# Designing a minibinder for an HK97 gp10 family phage protein

The target is an HK97 gp10 family phage protein from Alphaproteobacteria. Its site spans several helices, an exposed strand and neighbouring loops.

Target sequence: MAQPKYDAQLRNLKDRLARIPEAMRERLMAETETAANEIADQIRNFAPVDDGDLKESITVTGPGHTTPPHSQPGGSQTVPEGVYMITAGNSKVRYAHLVEWGTEKNEAQPFFFPAIRLKRKKTKAALRRAARKALKETAT

Starting binder, 91 residues: DIKEIVEIVANNLLKFFKFMISNPRSKKKLEKILKKYKKKLKKVDDDDLIDLLLEFLDELIDVAIGVVVAFPDPGDDSLHYDIFDFDEDDE

This is the structural model for those sequences.
Amino acid sequence: MAQPKYDAQLRNLKDRLARIPEAMRERLMAETETAANEIADQIRNFAPVDDGDLKESITVTGPGHTTPPHSQPGGSQTVPEGVYMITAGNSKVRYAHLVEWGTEKNEAQPFFFPAIRLKRKKTKAALRRAARKALKETAT
Amino acid sequence: DIKEIVEIVANNLLKFFKFMISNPRSKKKLEKILKKYKKKLKKVDDDDLIDLLLEFLDELIDVAIGVVVAFPDPGDDSLHYDIFDFDEDDE
Repeated sequence: MAQPKYDAQLRNLKDRLARIPEAMRERLMAETETAANEIADQIRNFAPVDDGDLKESITVTGPGHTTPPHSQPGGSQTVPEGVYMITAGNSKVRYAHLVEWGTEKNEAQPFFFPAIRLKRKKTKAALRRAARKALKETAT
Repeated sequence: DIKEIVEIVANNLLKFFKFMISNPRSKKKLEKILKKYKKKLKKVDDDDLIDLLLEFLDELIDVAIGVVVAFPDPGDDSLHYDIFDFDEDDE
């Protein structure tokens, strides 16, 4: 059985959460886009220097948009809400995985996952700072 | 009912940090965080409710995935993963 004071606090909490503004979500999504582009730039920097088509195939795709063809198993994907997706590959470039992992005849030249590993710590910290800032502005 | 209110709070916060991960590990982490904060919400004093929600959101941000990568690999979706799910000491 709920007590009247406890019920009032819970109603106030629900009302405050219902007022969480679209602006908070938009600010966090903007920071997520910035983070995705910084990581994509690092992937381009690590891509083999003489392979401009591979560099150009590295794509950041936002919510509601579709990744390039041949950018993943099954071809492409429409990116869900709340996500920015980084891909390598398109109709011209169907060989990104062969460059990354190598083949029987060609040594691997990893570019995609090493760039992610290099940037993820700084990128996560920046996203956390933006999320905390947005939360403080909404909650206070 | 405290259980219902905890579920409403958790669901509302998740709407802002929805993540589309095929990775079951991140899904399990989220479930653990929800269980943790449901227990704390039952015991929290009214004066501490906001601080507890800030702790909950902070942990959600650590699990919530805003940046996902996909890489061409015919027949294996294991390369769809959240960039923040890596152990910092793996390499």

All structures and binding effects here are computed predictions, not experimental findings. Each design mutates the running best, initially the starting binder, and is compared with it.

## Design 1: F86W

Binder F86, in helix 4, rests against target R120. What consequence does F86W have for predicted binding?

Result: Binding becomes weaker. No reliable pose emerges; the larger ring may not fit.

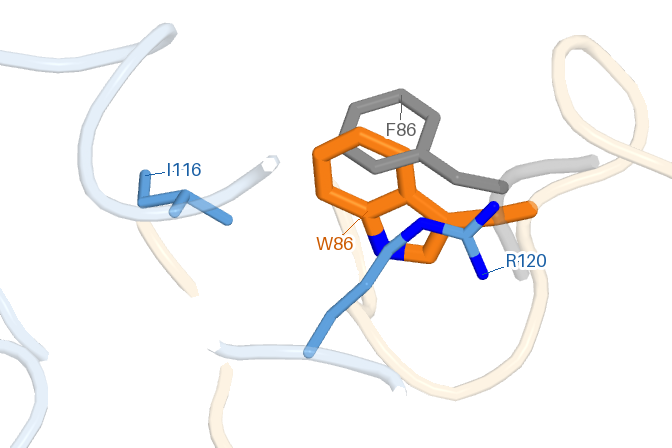
F86W near target I116 and R120, with the old side chain gray, the new one orange and target residues blue. Each close-up shows one of several predicted models, with close polar atoms joined by dashes; the text counts only contacts that most of the models share.

## Design 2: D73E

Binder loop residue D73 grazes target P73. Which way does D73E move predicted binding?

Result: Downward, leaving the pose uncertain. The longer side chain may bring its negative charge closer to target E100.

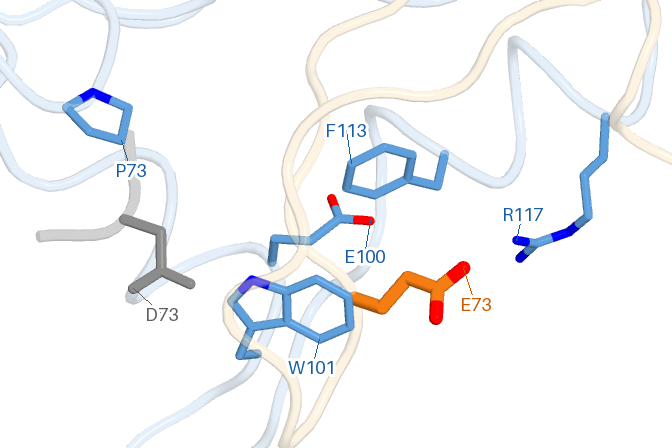
D73E near target P73, E100, W101 and F113.

## Design 3: V69D and L79A

Binder V69, in strand 1, contacts target I86, F112 and I116; binder loop residue L79 brushes target W101 and F113. What do V69D and L79A do to the modelled strength of the complex?

Result: They weaken it, and no dependable pose remains. Burying a charge among hydrophobic residues is a plausible cause, though neither mutation is tested alone.

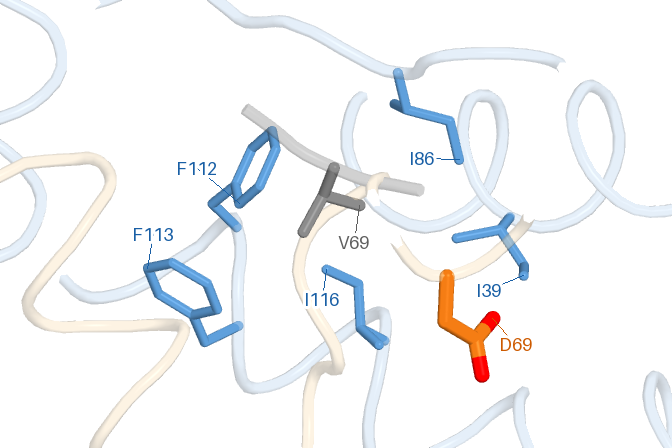
V69D near target I86, F112 and I116.

## Design 4: I2A and D62S

Binder I2, in helix 1, skims target L10, while binder D62, in helix 3, forms a salt bridge with target R128. A colleague expects poorer binding with I2A and D62S. Does the prediction agree?

Result: Yes, and the pose becomes uncertain. Serine cannot keep the salt bridge, which may matter, but I2A could also contribute.

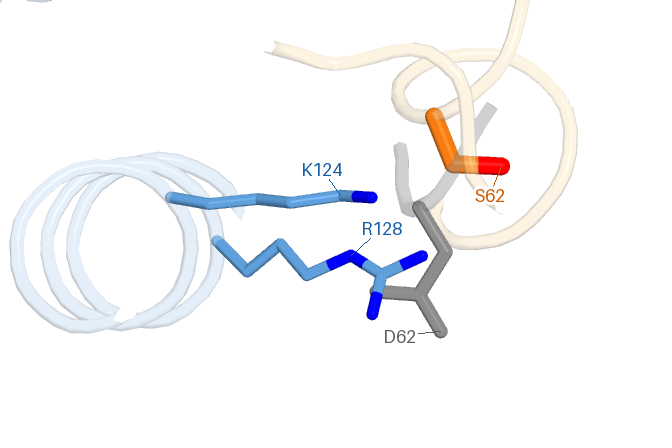
D62S near target K124 and R128.

## Design 5: D46E

Binder D46, in helix 3, has no lasting target contact. How does D46E affect the computed favourability of binding?

Result: It is essentially unaffected. Glutamate also stays clear of the target, although some contacts shift elsewhere. The mutation is not kept.

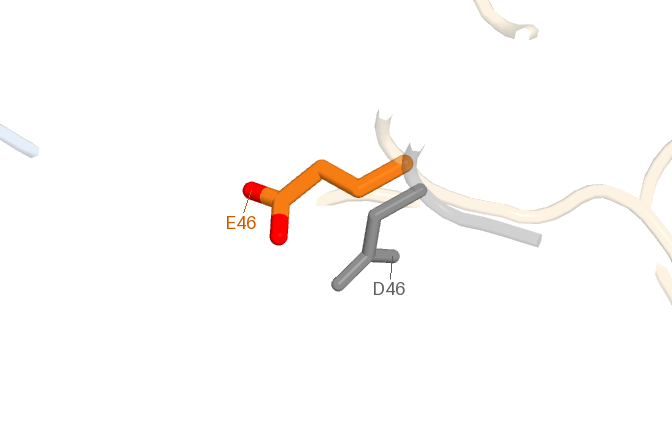
D46E, with no target residue close enough to draw.

## Design 6: F84V

Binder F84, in helix 4, lies against target T123, K124 and L127. Would you expect F84V to loosen the binder's hold?

Result: Yes, the predicted hold loosens, with no trustworthy pose. Valine is probably too short to cover this patch.

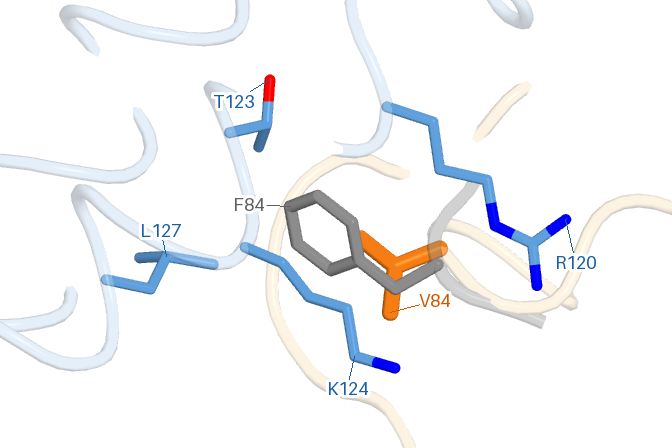
F84V near target R120, T123, K124 and L127.

## Design 7: E91K

Binder E91, the last residue, makes no stable target contact. What follows from E91K for predicted binding?

Result: Binding is about unchanged. Lysine finds no partner either, which likely explains why charge reversal is tolerated. The running best stays.

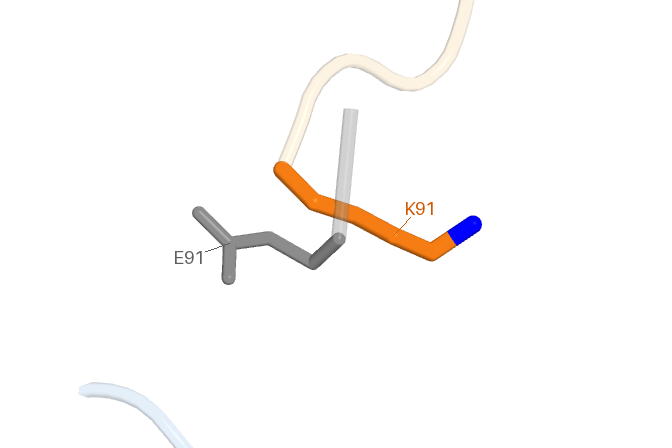
E91K, with no target residue close enough to draw.

## Design 8: D87R

Binder D87, in helix 4, does not consistently reach the target. In which direction does D87R shift predicted binding?

Result: Neither, to any real extent. Arginine also forms no lasting contact, and is not kept.

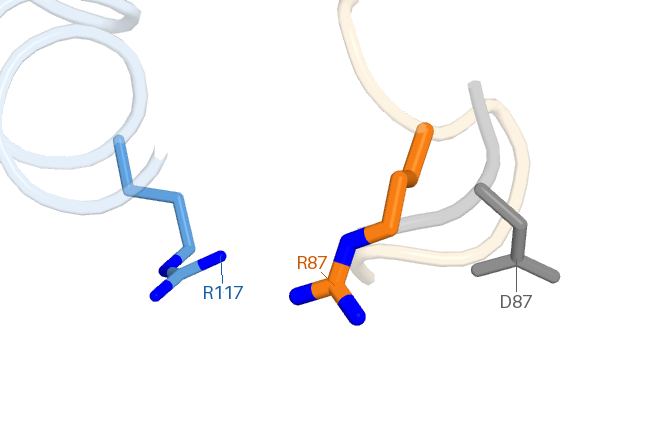
D87R near target R117.

## Design 9: V9I and L13M

In binder helix 1, V9 touches target L17, and L13 has no regular partner. What do V9I and L13M do to the complex's predicted strength?

Result: They weaken it, leaving no reliable pose. Both preserve hydrophobic character, and the contacts do not explain the loss.

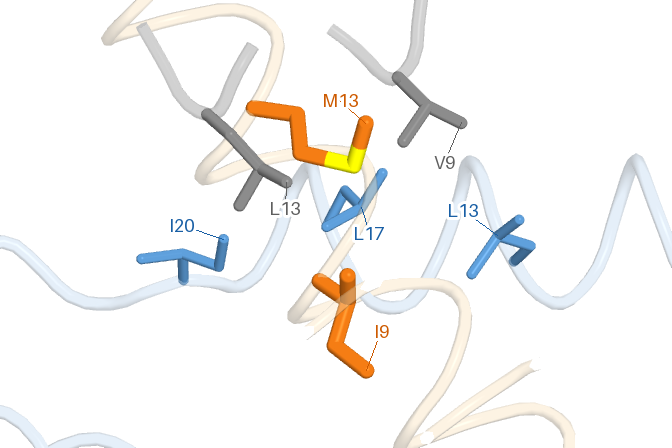
V9I and L13M near target L13, L17 and I20.

## Design 10: F19M

Binder F19, in helix 1, makes no persistent target contact. A colleague suspects that F19M binds more poorly. Does the prediction agree?

Result: No, it predicts much stronger binding. Binder M19 meets target E81, binder I5 gains target K14, and binder V9 gains target I20 and P21. Flexible methionine may let the helix settle better than a rigid ring does. This becomes the running best.

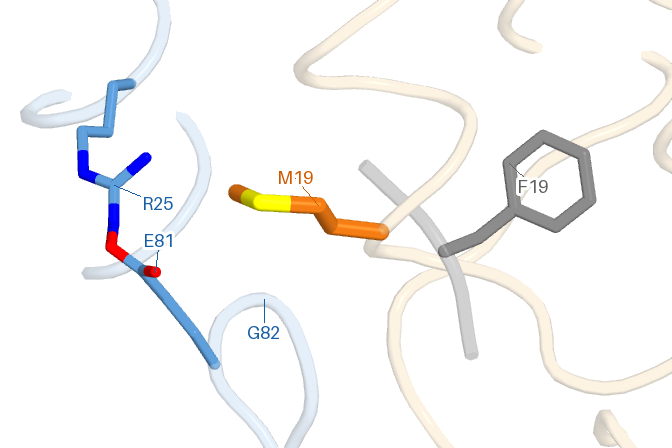
F19M near target R25, E81 and G82.

## Design 11: D73R

Binder D73 has only a glancing contact with target P73. How does D73R affect the computed favourability of binding?

Result: It goes up. Binder R73 lies against target W101, while binder P72 gains contacts with target P73 and H97 and a backbone hydrogen bond to W101. Arginine can stack on aromatic rings and, unlike aspartate or glutamate, should not repel target E100. D73R is carried forward.

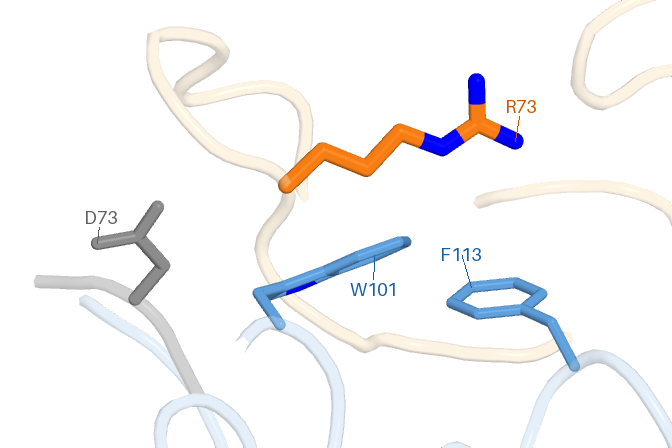
D73R near target W101 and F113.

## Design 12: M20N

Binder M20, in helix 1, sits against target G82. Would you expect M20N to loosen the hold?

Result: Yes, the predicted hold loosens greatly. Asparagine keeps that contact and hydrogen-bonds to the G82 backbone, but contacts with target I20, A131 and L135 disappear elsewhere. The new bond apparently cannot replace a long hydrophobic side chain.

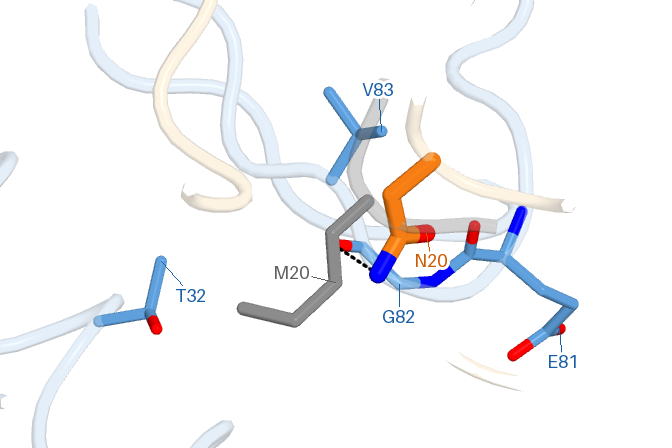
M20N near target T32, E81, G82 and V83.

## Design 13: F16L and A70I

Binder F16, in helix 1, contacts target R25, L28 and M29. Binder A70, in strand 1, touches target Q72 and M85 and pairs backbones with I86. What consequence do F16L and A70I have for predicted binding?

Result: Binding becomes stronger. Binder L16 contacts target M24 and R25; binder I70 keeps alanine's contacts and adds target Q77 and T87. Isoleucine suits strands and may fill spare room, but the credit cannot be divided. Both mutations join the running best.

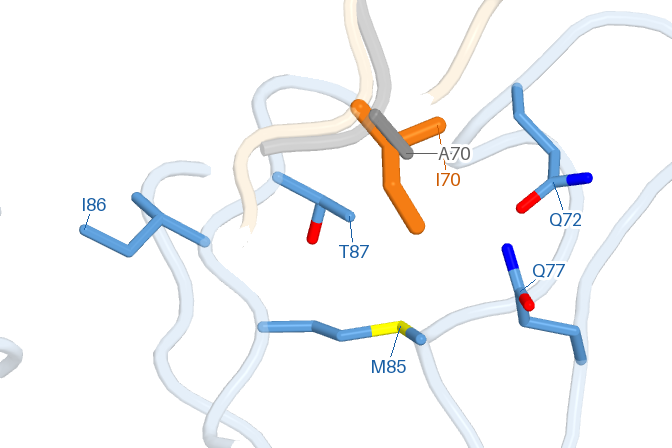
A70I near target Q72, Q77, M85, I86 and T87.

## Design 14: I61Y

Binder I61, in helix 3, nestles among target L28, L127, R128 and A131. Which way does I61Y move predicted binding?

Result: Sharply downward. Tyrosine retains target L127 and R128 but loses L28 and A131. Its bulky, polar-tipped ring probably fits poorly between the target helices.

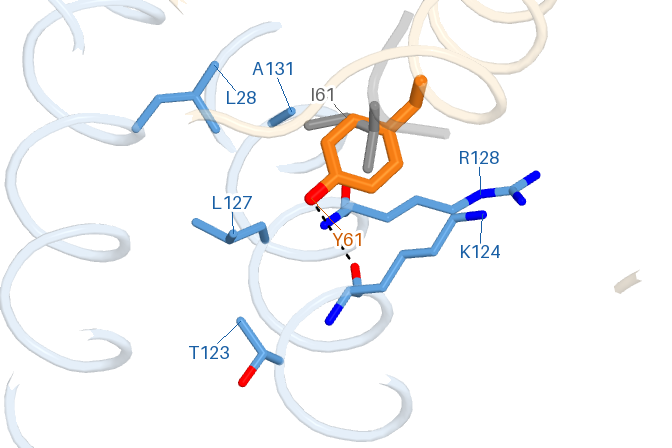
I61Y near target L28, L127, R128 and A131.

## Design 15: I33V

Binder I33, in helix 2, has no sustained target contact. What does I33V do to the modelled strength of the complex?

Result: Nothing notable. Valine likewise stays off the interface, and is not kept.

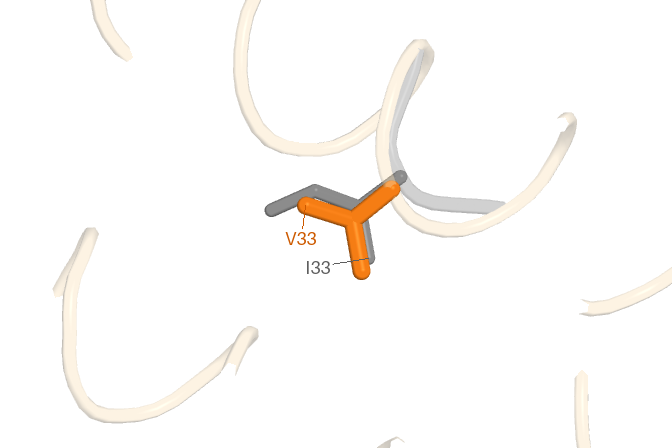
I33V, with no target residue close enough to draw.

## Design 16: I5T and E91Q

Binder I5, in helix 1, touches target L17 and A18; binder E91 has no partner. A colleague expects poorer binding with I5T and E91Q. Does the prediction agree?

Result: No, predicted binding is comparable. Binder T5 contacts target K14 and L17, while binder Q91 remains free. Threonine's similar branching may suffice at this edge. Neither mutation is kept.

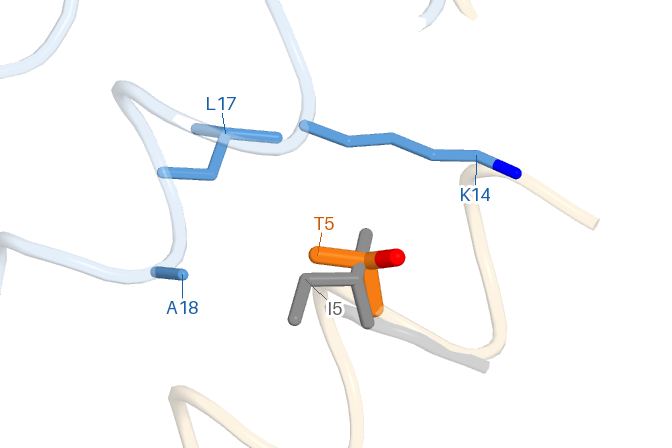
I5T near target K14, L17 and A18.

## Design 17: F84V and E91Q

Binder F84 now rests on target R120 and K124, and binder E91 is still free. How do F84V and E91Q affect the computed favourability of binding?

Result: It goes down. Binder V84 has no lasting contact and binder Q91 only grazes target R117; a new salt bridge from binder D87 to target K124 does not compensate. F84V is the likelier cause, given designs 6 and 16.

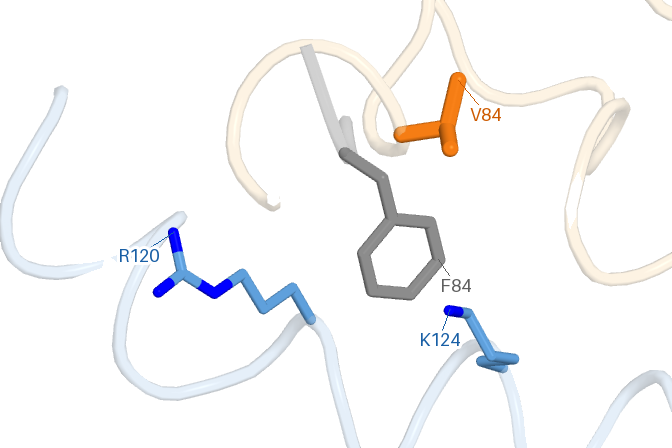
F84V near target R120 and K124.

## What this target wants

The best overall is design 13, carrying F16L, F19M, A70I and D73R. Its interface is confidently modelled, and its predicted binding far exceeds that of the starting binder.

Final sequence: DIKEIVEIVANNLLKLFKMMISNPRSKKKLEKILKKYKKKLKKVDDDDLIDLLLEFLDELIDVAIGVVVIFPRPGDDSLHYDIFDFDEDDE

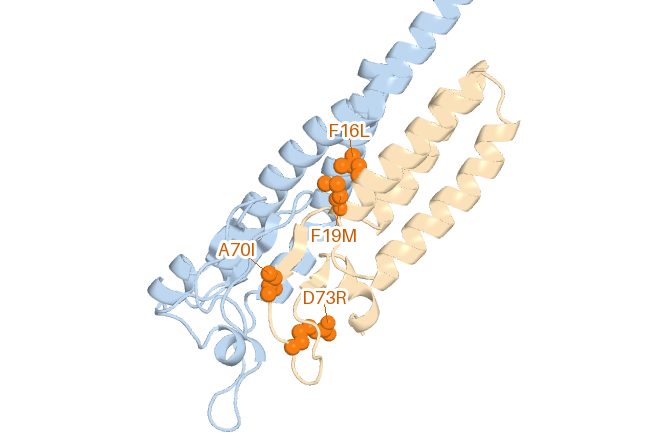
The final complex, with the target pale blue, the binder pale orange and side chains that differ from the start as orange spheres.

The predictions favor a hydrophobic binder strand, V67 to I70, paired with target Y84 to I86. Next to it, binder F71, never mutated here, sits among target H97, W101, F111, F112 and F113. Arginine at binder position 73 is preferred over either acid beside target W101.

Against the target helices, the predictions favor flexible methionines at binder positions 19 and 20, a compact branched hydrophobe at 61, and phenylalanines at 84 and 86. In the final model, binder D58 forms salt bridges with target R128 and R132, and binder D62 with target R128.

They argue against larger rings at binder positions 61 and 86, valine at 84, asparagine at 20 and the V9I and L13M pair. Charge at 69 and loss of the acid at 62 also look risky, though both come from paired mutations. The changes tried at noncontacting binder positions 33, 46, 87 and 91 appear to offer little.